We start with an antibody Fv sitting on a YokU family protein from Bacillaceae, with both of its chains gathered around a lysine-rich stretch near the end of the target sequence.

Here is the target: MECLWCEEEGAETFLNTVYWELPDGSRSIELKNVPSVKCRACGVDYQEEDIIEKIETQLLLVETKQLPSSVNYEDFIKMPRCLKKNYLK

And here is the starting design: VH: EVQLQQSGPELVKPGASVKISCKASGYTFTTFAMNWMKQSPEKSLEWIGEIIPLIGITTDNQKFKAKATLTVDKSSSTAYMQLKSLTSEDSAVYYCARSGFWYWGQGTSVTVSS VL: DIVLTQSPASLAVSLGQRATISCRASESLIEDDVDQLQWYQQKPGQPPKVLIYAADMLGSGVPARFSGSGSGTDFSLNIHPVEEDDIAMYFCQQSADDVLTFGGGTKLEIK

In silico complex, binder last:
């Protein structure tokens, strides 16, 4: 696939561990096994826009005081929400 | 610890109105939507609607739009549901539950009899 | 509204055996790659208690003999081994739509 940054062919998907700042800026959490892209040509790694949106939407909708410091991405996106997504518009 | 305490049983005549309270404690009341459910004898649960306490916005099941009005009092951390123009069809147990549905009130029995 | 159809309406299972309860949705329950399907247990005089959320996630404090499976429109609750404490009503519920709906319920008995 084409790299978002350098536009060369050779980007491929993998699972990455990332640190994500909470919306209030109070702390970061470790998200494990996040769907990510790595480019062999320029060496960057990143999350595609739809993955970023899912993470940030979930963080706006869950009770962040109860978030563990480290959590698996698939468990994180399944966490019970305080509010429905349609309230974010 | 999170608790939702509902008001006591209501025995009322047809045509009356009742207002059921749901007092929340043990969490930040304004963070979670509050849901209301109806459970009639031998019927499944029906979702009436929910209210966001911070801004007072509701999402209603259209079936209950003319029957139920949801409000909150943020200063007392209490959600309310008013049922109007009661008929025997409204006889049920009514529950409040915080979004996520991990915490439910104990239920309020409403009996409408002539 | 999304219709949830549970089957069977009742079932009787011997202690130690497997109980399987089905829930079928009239449309897909997937929202943001998550199946928005919950399972509840309700005993007489009590509010419902969450057993399973997101189709297959075990609720906190729920015994591991409960499990959920399925995706999209077809879901199952499994109880294995069935114990006497499991005599209850069981409901599925969807949160994929703005209007939340429940299944009709399944009564579990010990035979």
């Amino acid at each position: 696939m084409e790299c978002l940054w350098c536009e060369e062919e050779g980007a491929e998907t993998f699972l990455n561990t990332v640190y994500w700042e909470l919306p209030d800026g109070s702390r970061s959490i470790e998200l494990k096994n996040v769907p990510s892209v790595k480019c062999r040509a320029c060496g960057v790694d990143y999350q595609e826009e739809d993955i970023i949106e899912k993470i940030e939407t979930q963080l706006l909708l869950v009770e962040t005081k109860q978030l563990p410091s480290s959590v698996n991405y698939e468990d994180f996106i399944k966490m019970p929400r305080c509010l429905k997504k349609n309230y974010l518009k | 610890e999170v608790q939702l305490q509902q008001s006591g049983p209501e025995l009322v005549k047809p045509g009356a109105s009742v207002k059921i309270s749901c007092k929340a404690s043990g969490y930040t009341f304004t963070t979670f939507a509050m849901n209301w459910m109806k459970q009639s004898p031998e019927k499944s649960l029906e979702w009436i609607g929910e209210i966001i306490p911070l801004i007072g916005i509701t999402t209603d099941n259209q079936k209950f739009k003319a029957k139920a009005t949801l409000t909150v009092d943020k200063s007392s951390s209490t959600a309310y549901m008013q049922l109007k123009s009661l008929t025997s069809e409204d006889s049920a147990v009514y529950y409040c539950a915080r979004s996520g549905f991990w915490y439910w009130g104990q239920g309020t029995s409403v009996t409408v009899s002539s | 509204d999304i219709v949830l159809t549970q089957s069977p309406a009742s079932l009787a299972v011997s202690l130690g055996q497997r109980a399987t309860i089905s829930c079928r949705a009239s449309e897909s329950l997937i929202e943001d790659d998550v199946d928005q399907l919950q399972w509840y247990q309700q005993k007489p005089g009590q509010p419902p208690k969450v057993l399973i959320y997101a189709a297959d996630m075990l609720g906190s404090g729920v015994p591991a003999r409960f499990s959920g499976s399925g995706s999209g429109t077809d879901f199952s609750l499994n109880i294995h081994p069935v114990e006497e404490d499991d005599i209850a009503m069981y409901f599925c519920q969807q949160s994929a739509d703005d209007v939340l709906t429940f299944g009709g319920g399944t009564k579990l008995e010990i035979k």

Binder residues carry H: or L: for the heavy or light chain, target residues have no prefix, and numbering is sequential along each chain. The heavy chain pairs backbone to backbone with Cys82 and lies against Leu83 and Tyr87. The light chain covers Ile77, Lys78 and Pro80, while its aspartates reach Lys54, Lys78, Arg81 and Lys85. Every structure, and every verdict on binding, is computed rather than measured.

Our first variant is L:Val34Lys, at a valine resting on Ile77 and Lys78. The substitution sharply reduces predicted affinity. No reliable pose emerges, but a long, positive side chain beside Lys78 plausibly brings crowding and repulsion.

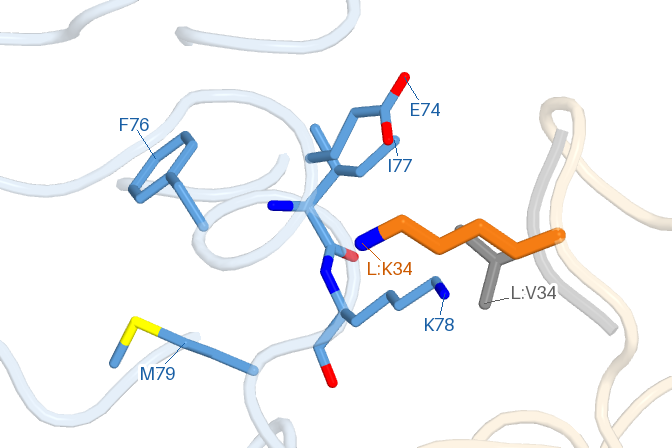
L:Val34Lys is laid onto the earlier design's pose near Ile77 and Lys78, with the old side chain gray, the new one orange and target residues blue. In every panel, a dashed line is a polar contact in that particular model; the text goes by what most predictions agree on, which may be fewer bonds.

Next comes H:Ile52Val + L:Leu100Tyr. The isoleucine lies against Leu83 and Tyr87, and the leucine grazes Lys84. Computed against the start, the pair is positive for binding and becomes the working design. Valine keeps both contacts, while tyrosine lies along Lys84 and hydrogen-bonds to it. Lys84 also meets H:Thr59 and loses its salt bridge to H:Glu50. Better enclosure of this lysine may explain the gain, though we cannot credit either mutation alone.

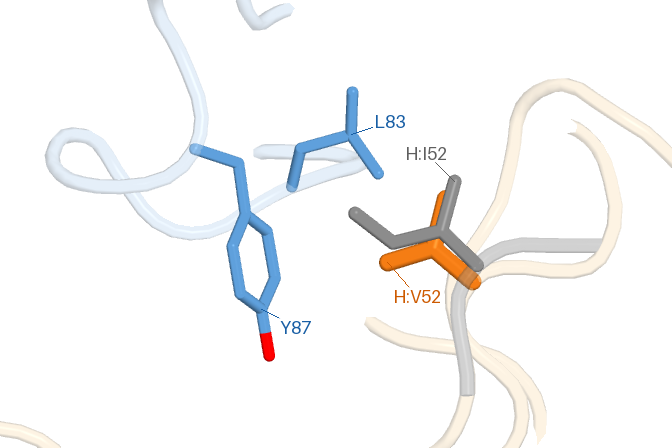
H:Ile52Val is shown with Leu83 and Tyr87.

L:Asp32Leu removes an acid that bridges Arg81 and Lys85. When we evaluate it, the mutation hurts predicted binding. Leucine settles against Lys54 and Thr57, and L:Glu31 takes over the salt bridges, apparently without making up for the aspartate.

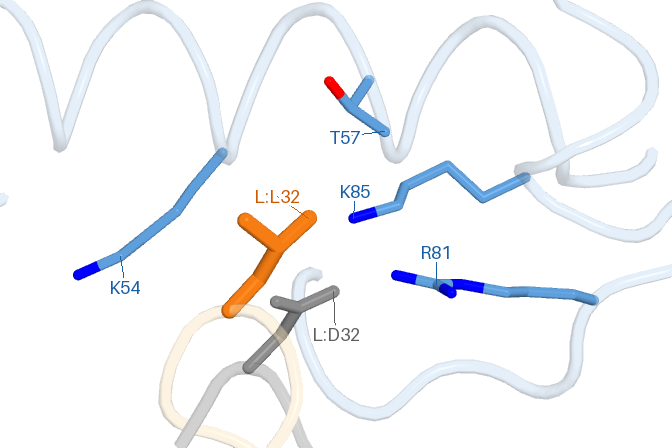
L:Asp32Leu is shown with Lys54, Thr57, Arg81 and Lys85.

L:Tyr53His changes a framework residue lying against Pro80. Predicted binding moves neither up nor down, so tyrosine stays. Histidine covers the same proline, suggesting that another flat ring can do this job.

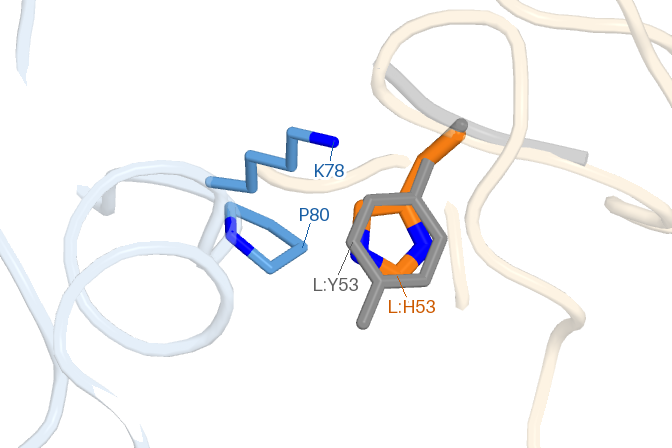
L:Tyr53His appears beside Lys78 and Pro80.

L:Tyr53Lys replaces that same ring on Pro80 with a flexible, charged chain. For this variant, the modelled interface binds far worse. There is no dependable pose, but lysine probably offers proline a poorer surface than either ring, and brings positive charge near Lys78.

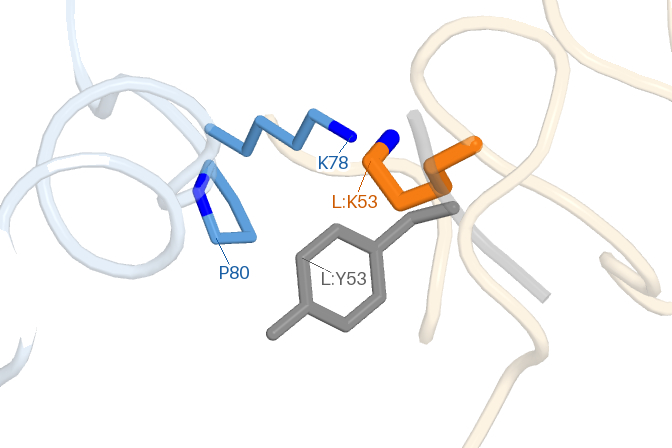
L:Tyr53Lys appears beside Lys78 and Pro80.

Now take H:Ala33Trp, where alanine makes the backbone hydrogen bond with Cys82. The binder bearing it is predicted to fall far short of the working design. It finds no convincing placement, perhaps because an indole cannot fit where two backbones approach so closely.

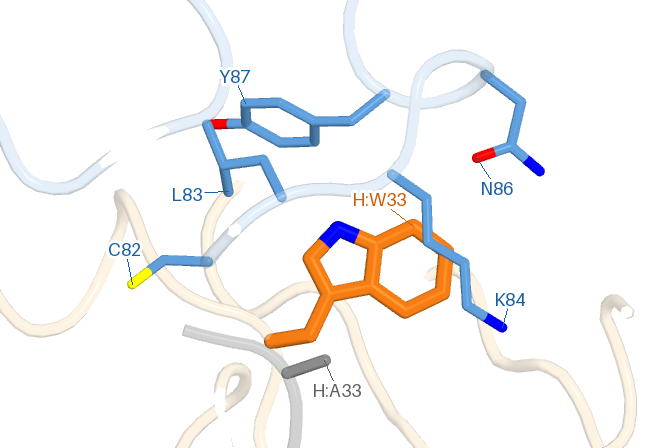
H:Ala33Trp is shown with Cys82, Leu83, Lys84 and Tyr87.

L:Val99Thr alters a residue with no stable target contact. The substitution enhances predicted affinity, and we carry it forward. Threonine and L:Asp97 now make backbone hydrogen bonds to Lys84, replacing the one from L:Asp98. H:Thr31 picks up contact with Cys82, while H:Glu50 and H:Thr59 stop touching Lys84. A polar residue of similar size may let this light-chain loop settle better around the lysine.

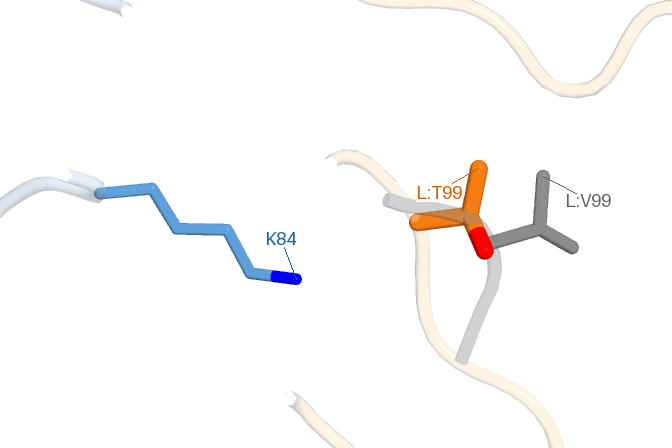
L:Val99Thr appears beside Lys84.

L:Asp32Glu lengthens the acid that pairs with Arg81 and Lys85. Against the working design, the computed outcome is negative. Both salt bridges survive, with added packing on Lys85, so the contacts don't explain the loss. Together with the leucine result, it suggests that both charge and short reach matter.

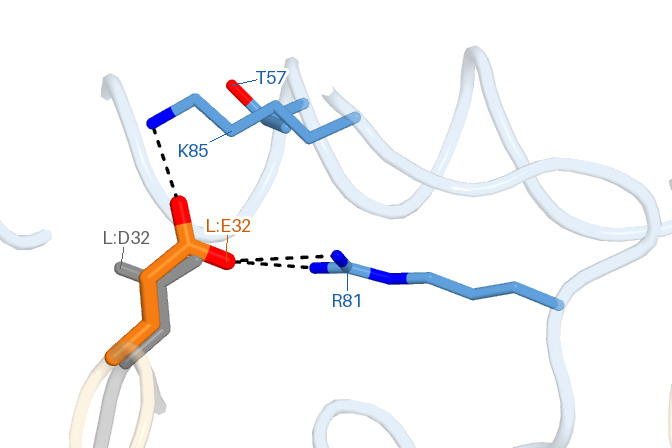
L:Asp32Glu is shown with Thr57, Arg81 and Lys85.

H:Gly100Val adds a side chain where glycine just brushes Pro80 and Arg81. On evaluation, it neither helps nor hurts predicted binding, and glycine stays. Valine presses against both residues, but H:Ser99 loses its hydrogen bond and packing with Cys82, so the effects may cancel.

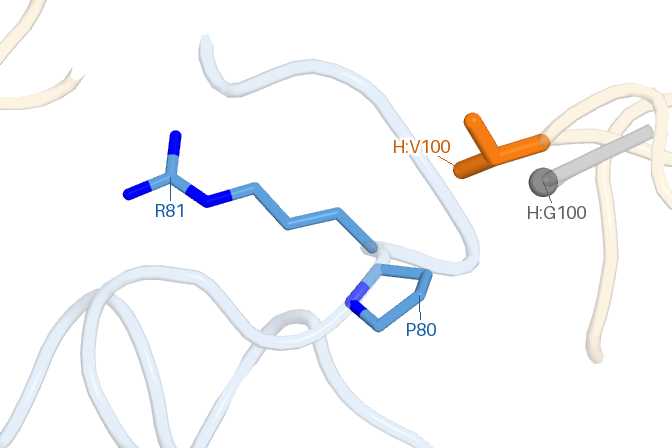
H:Gly100Val appears beside Pro80 and Arg81.

L:Gly59Ala adds a methyl group at a position with no lasting target contact. In short, predicted binding stays level, and we keep glycine. Alanine makes no steady contact either, which probably explains the indifference.

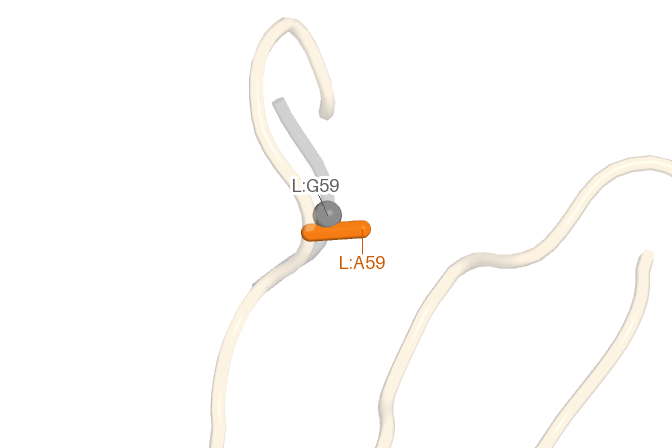
L:Gly59Ala is shown with no target residue close enough to draw.

L:Glu31Pro replaces a glutamate that only skims Arg81 and Lys85. For this variant, the interface is expected to bind far worse. Proline holds no contact, and neighbouring L:Asp32 loses its bridge to Arg81. The glutamate may matter indirectly, by supporting the loop's shape or its negative charge.

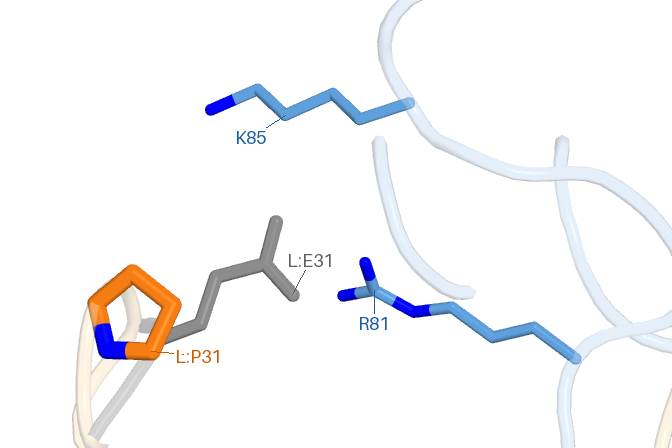
L:Glu31Pro appears with Arg81 and Lys85.

L:Ala54Gln enlarges a residue tucked against Lys78. The binder bearing it greatly underperforms the working design in the predictions. Without a trustworthy pose, we can only infer that there is too little room for glutamine.

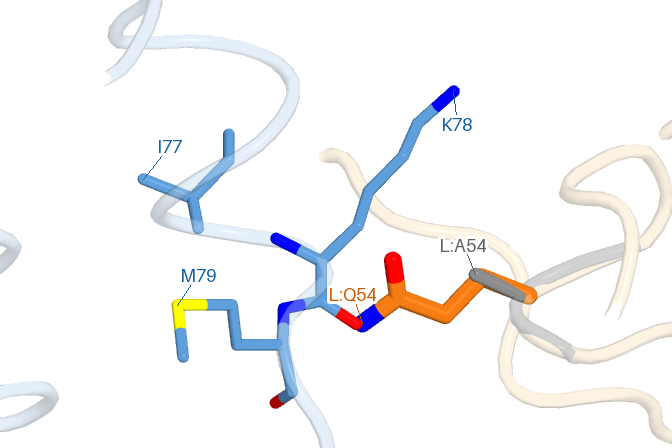
L:Ala54Gln is laid onto the earlier design's pose near Ile77, Lys78 and Met79.

L:Ser95Trp changes a serine in glancing contact with Lys84. The substitution strongly reduces predicted affinity. Tryptophan touches Lys84 just as lightly, so the contacts offer no explanation, although its bulk might disturb the antibody's own packing.

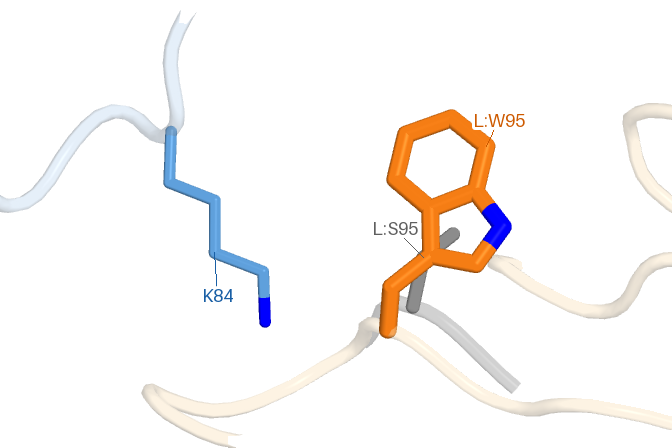
L:Ser95Trp appears beside Lys84.

H:Thr31Lys puts a charge where threonine rests on Cys82. Compared with the working design, computed binding is flat, so threonine remains. Lysine exchanges that contact for a salt bridge with Glu63, seemingly an even trade, since pairing charges also costs them some bound water.

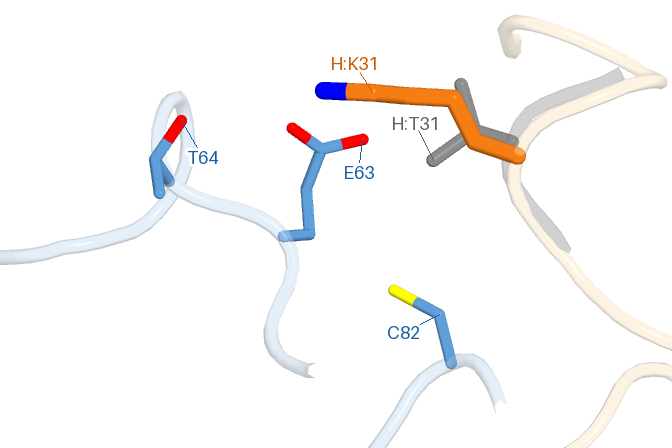
H:Thr31Lys is shown with Glu63, Thr64 and Cys82.

H:Trp102Asp swaps a large ring lying on Pro80 for a small acid. Evaluated in turn, it helps predicted binding and joins the working design. Aspartate has no persistent target contact, and the only addition is L:Met57 against Asp75. The contacts hardly explain the gain, but extra negative charge may suit this basic site.

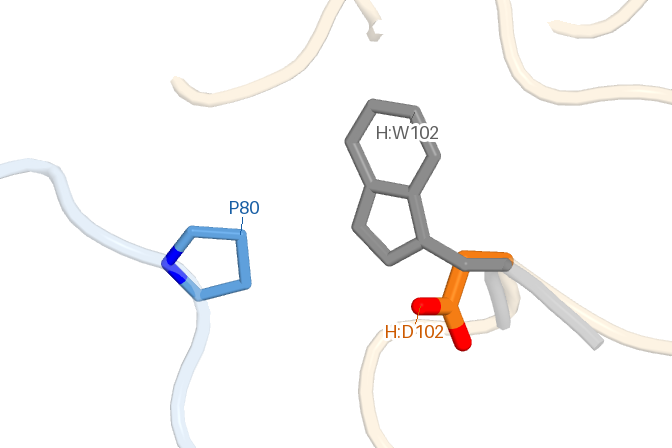
H:Trp102Asp appears with Pro80.

L:Glu31Thr + L:Val34Trp changes both the glutamate skimming Arg81 and Lys85 and the valine on Ile77 and Lys78. The predicted direction for binding is steeply downward. Threonine makes no steady contact and tryptophan keeps valine's partners, but the pose shifts, and H:Glu50 and H:Thr59 lose hold of Tyr87. Added bulk may tilt the binder, or the missing acid may matter; this pair cannot separate the two.

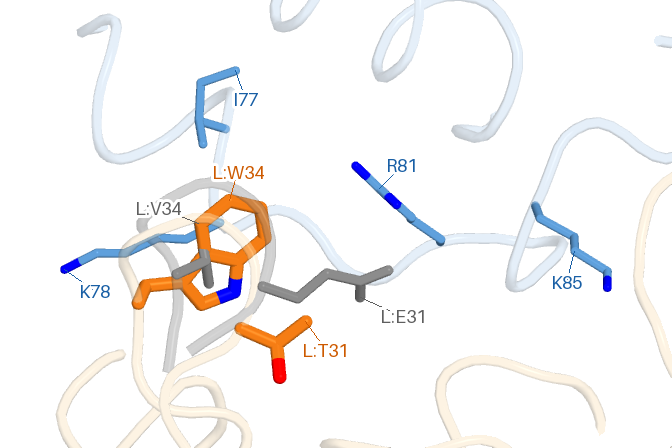
L:Glu31Thr + L:Val34Trp is shown with Ile77, Lys78, Arg81 and Lys85.

H:Ser99Trp replaces a serine that touches Cys82 and hydrogen-bonds to its backbone. Here the modelled interface binds much worse. Tryptophan reaches Glu63, Arg81 and Cys82, yet Cys82 loses the serine's hydrogen bond, its backbone bond to H:Ala33 and its contact with H:Thr31. The ring probably wedges this close pairing apart.

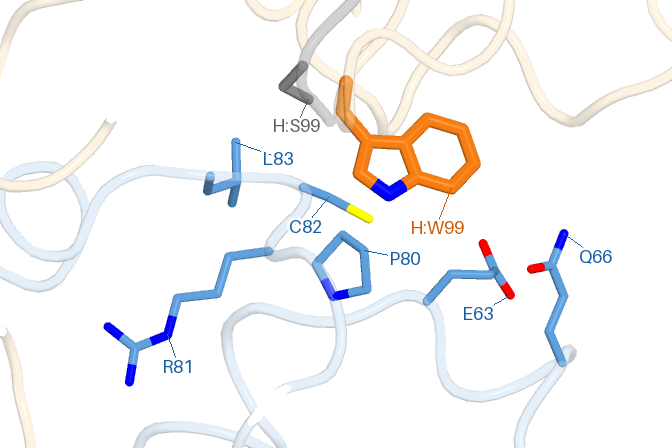
H:Ser99Trp is shown with Glu63, Arg81, Cys82 and their neighbours.

H:Ser99Val + L:Ser95Pro changes the serine bonded to Cys82 and the serine grazing Lys84. The binder bearing both is predicted to trail the working design by a wide margin. Valine touches Arg81 and Cys82 without the hydrogen bond, and proline holds no contact. A backbone bond to Lys84 moves from L:Asp97 to L:Asp98, and some packing on Cys82 and Tyr87 disappears. The lost hydroxyl, a reshaped light-chain loop, or both could be responsible.

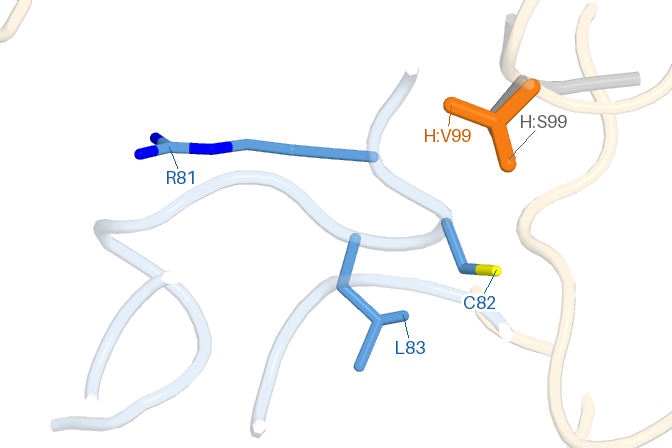
H:Ser99Val appears with Arg81, Cys82 and Leu83.

The best design overall therefore carries H:Ile52Val + H:Trp102Asp + L:Val99Thr + L:Leu100Tyr. It is predicted to bind far better than the start, with moderate confidence in the modelled interface.

Here is its sequence: VH: EVQLQQSGPELVKPGASVKISCKASGYTFTTFAMNWMKQSPEKSLEWIGEIVPLIGITTDNQKFKAKATLTVDKSSSTAYMQLKSLTSEDSAVYYCARSGFDYWGQGTSVTVSS VL: DIVLTQSPASLAVSLGQRATISCRASESLIEDDVDQLQWYQQKPGQPPKVLIYAADMLGSGVPARFSGSGSGTDFSLNIHPVEEDDIAMYFCQQSADDTYTFGGGTKLEIK

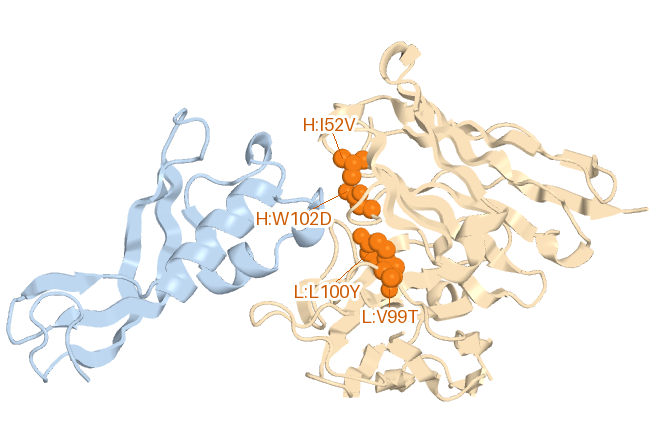
The final complex shows the target in pale blue and the binder in pale orange, with side chains that differ from the start as orange spheres.

So what does this target want? The predictions favor a close approach to the Cys82 backbone, through small H:Ala33 and the hydroxyl of H:Ser99. They favor H:Val52 against Leu83 and Tyr87, with H:Glu50 and H:Thr59 hydrogen-bonding to that tyrosine. Around Lys84, they favor backbone hydrogen bonds from L:Asp97 and L:Thr99, with L:Tyr100 alongside.

Across the remaining basic surface they favor acids: a short one at L:Asp32, with L:Glu31 beside it, and aspartate over tryptophan at H:102. L:Asp33 and L:Asp56 also form salt bridges, though neither is varied here. Compact L:Val34 and L:Ala54 suit the Lys78 patch, and a ring at L:53 suits Pro80. The predictions argue against lysines near Lys78, bulk in the snug positions and probably prolines at L:31 and L:95. Extra packing brings no predicted gain when it costs the hydrogen bonds to Cys82.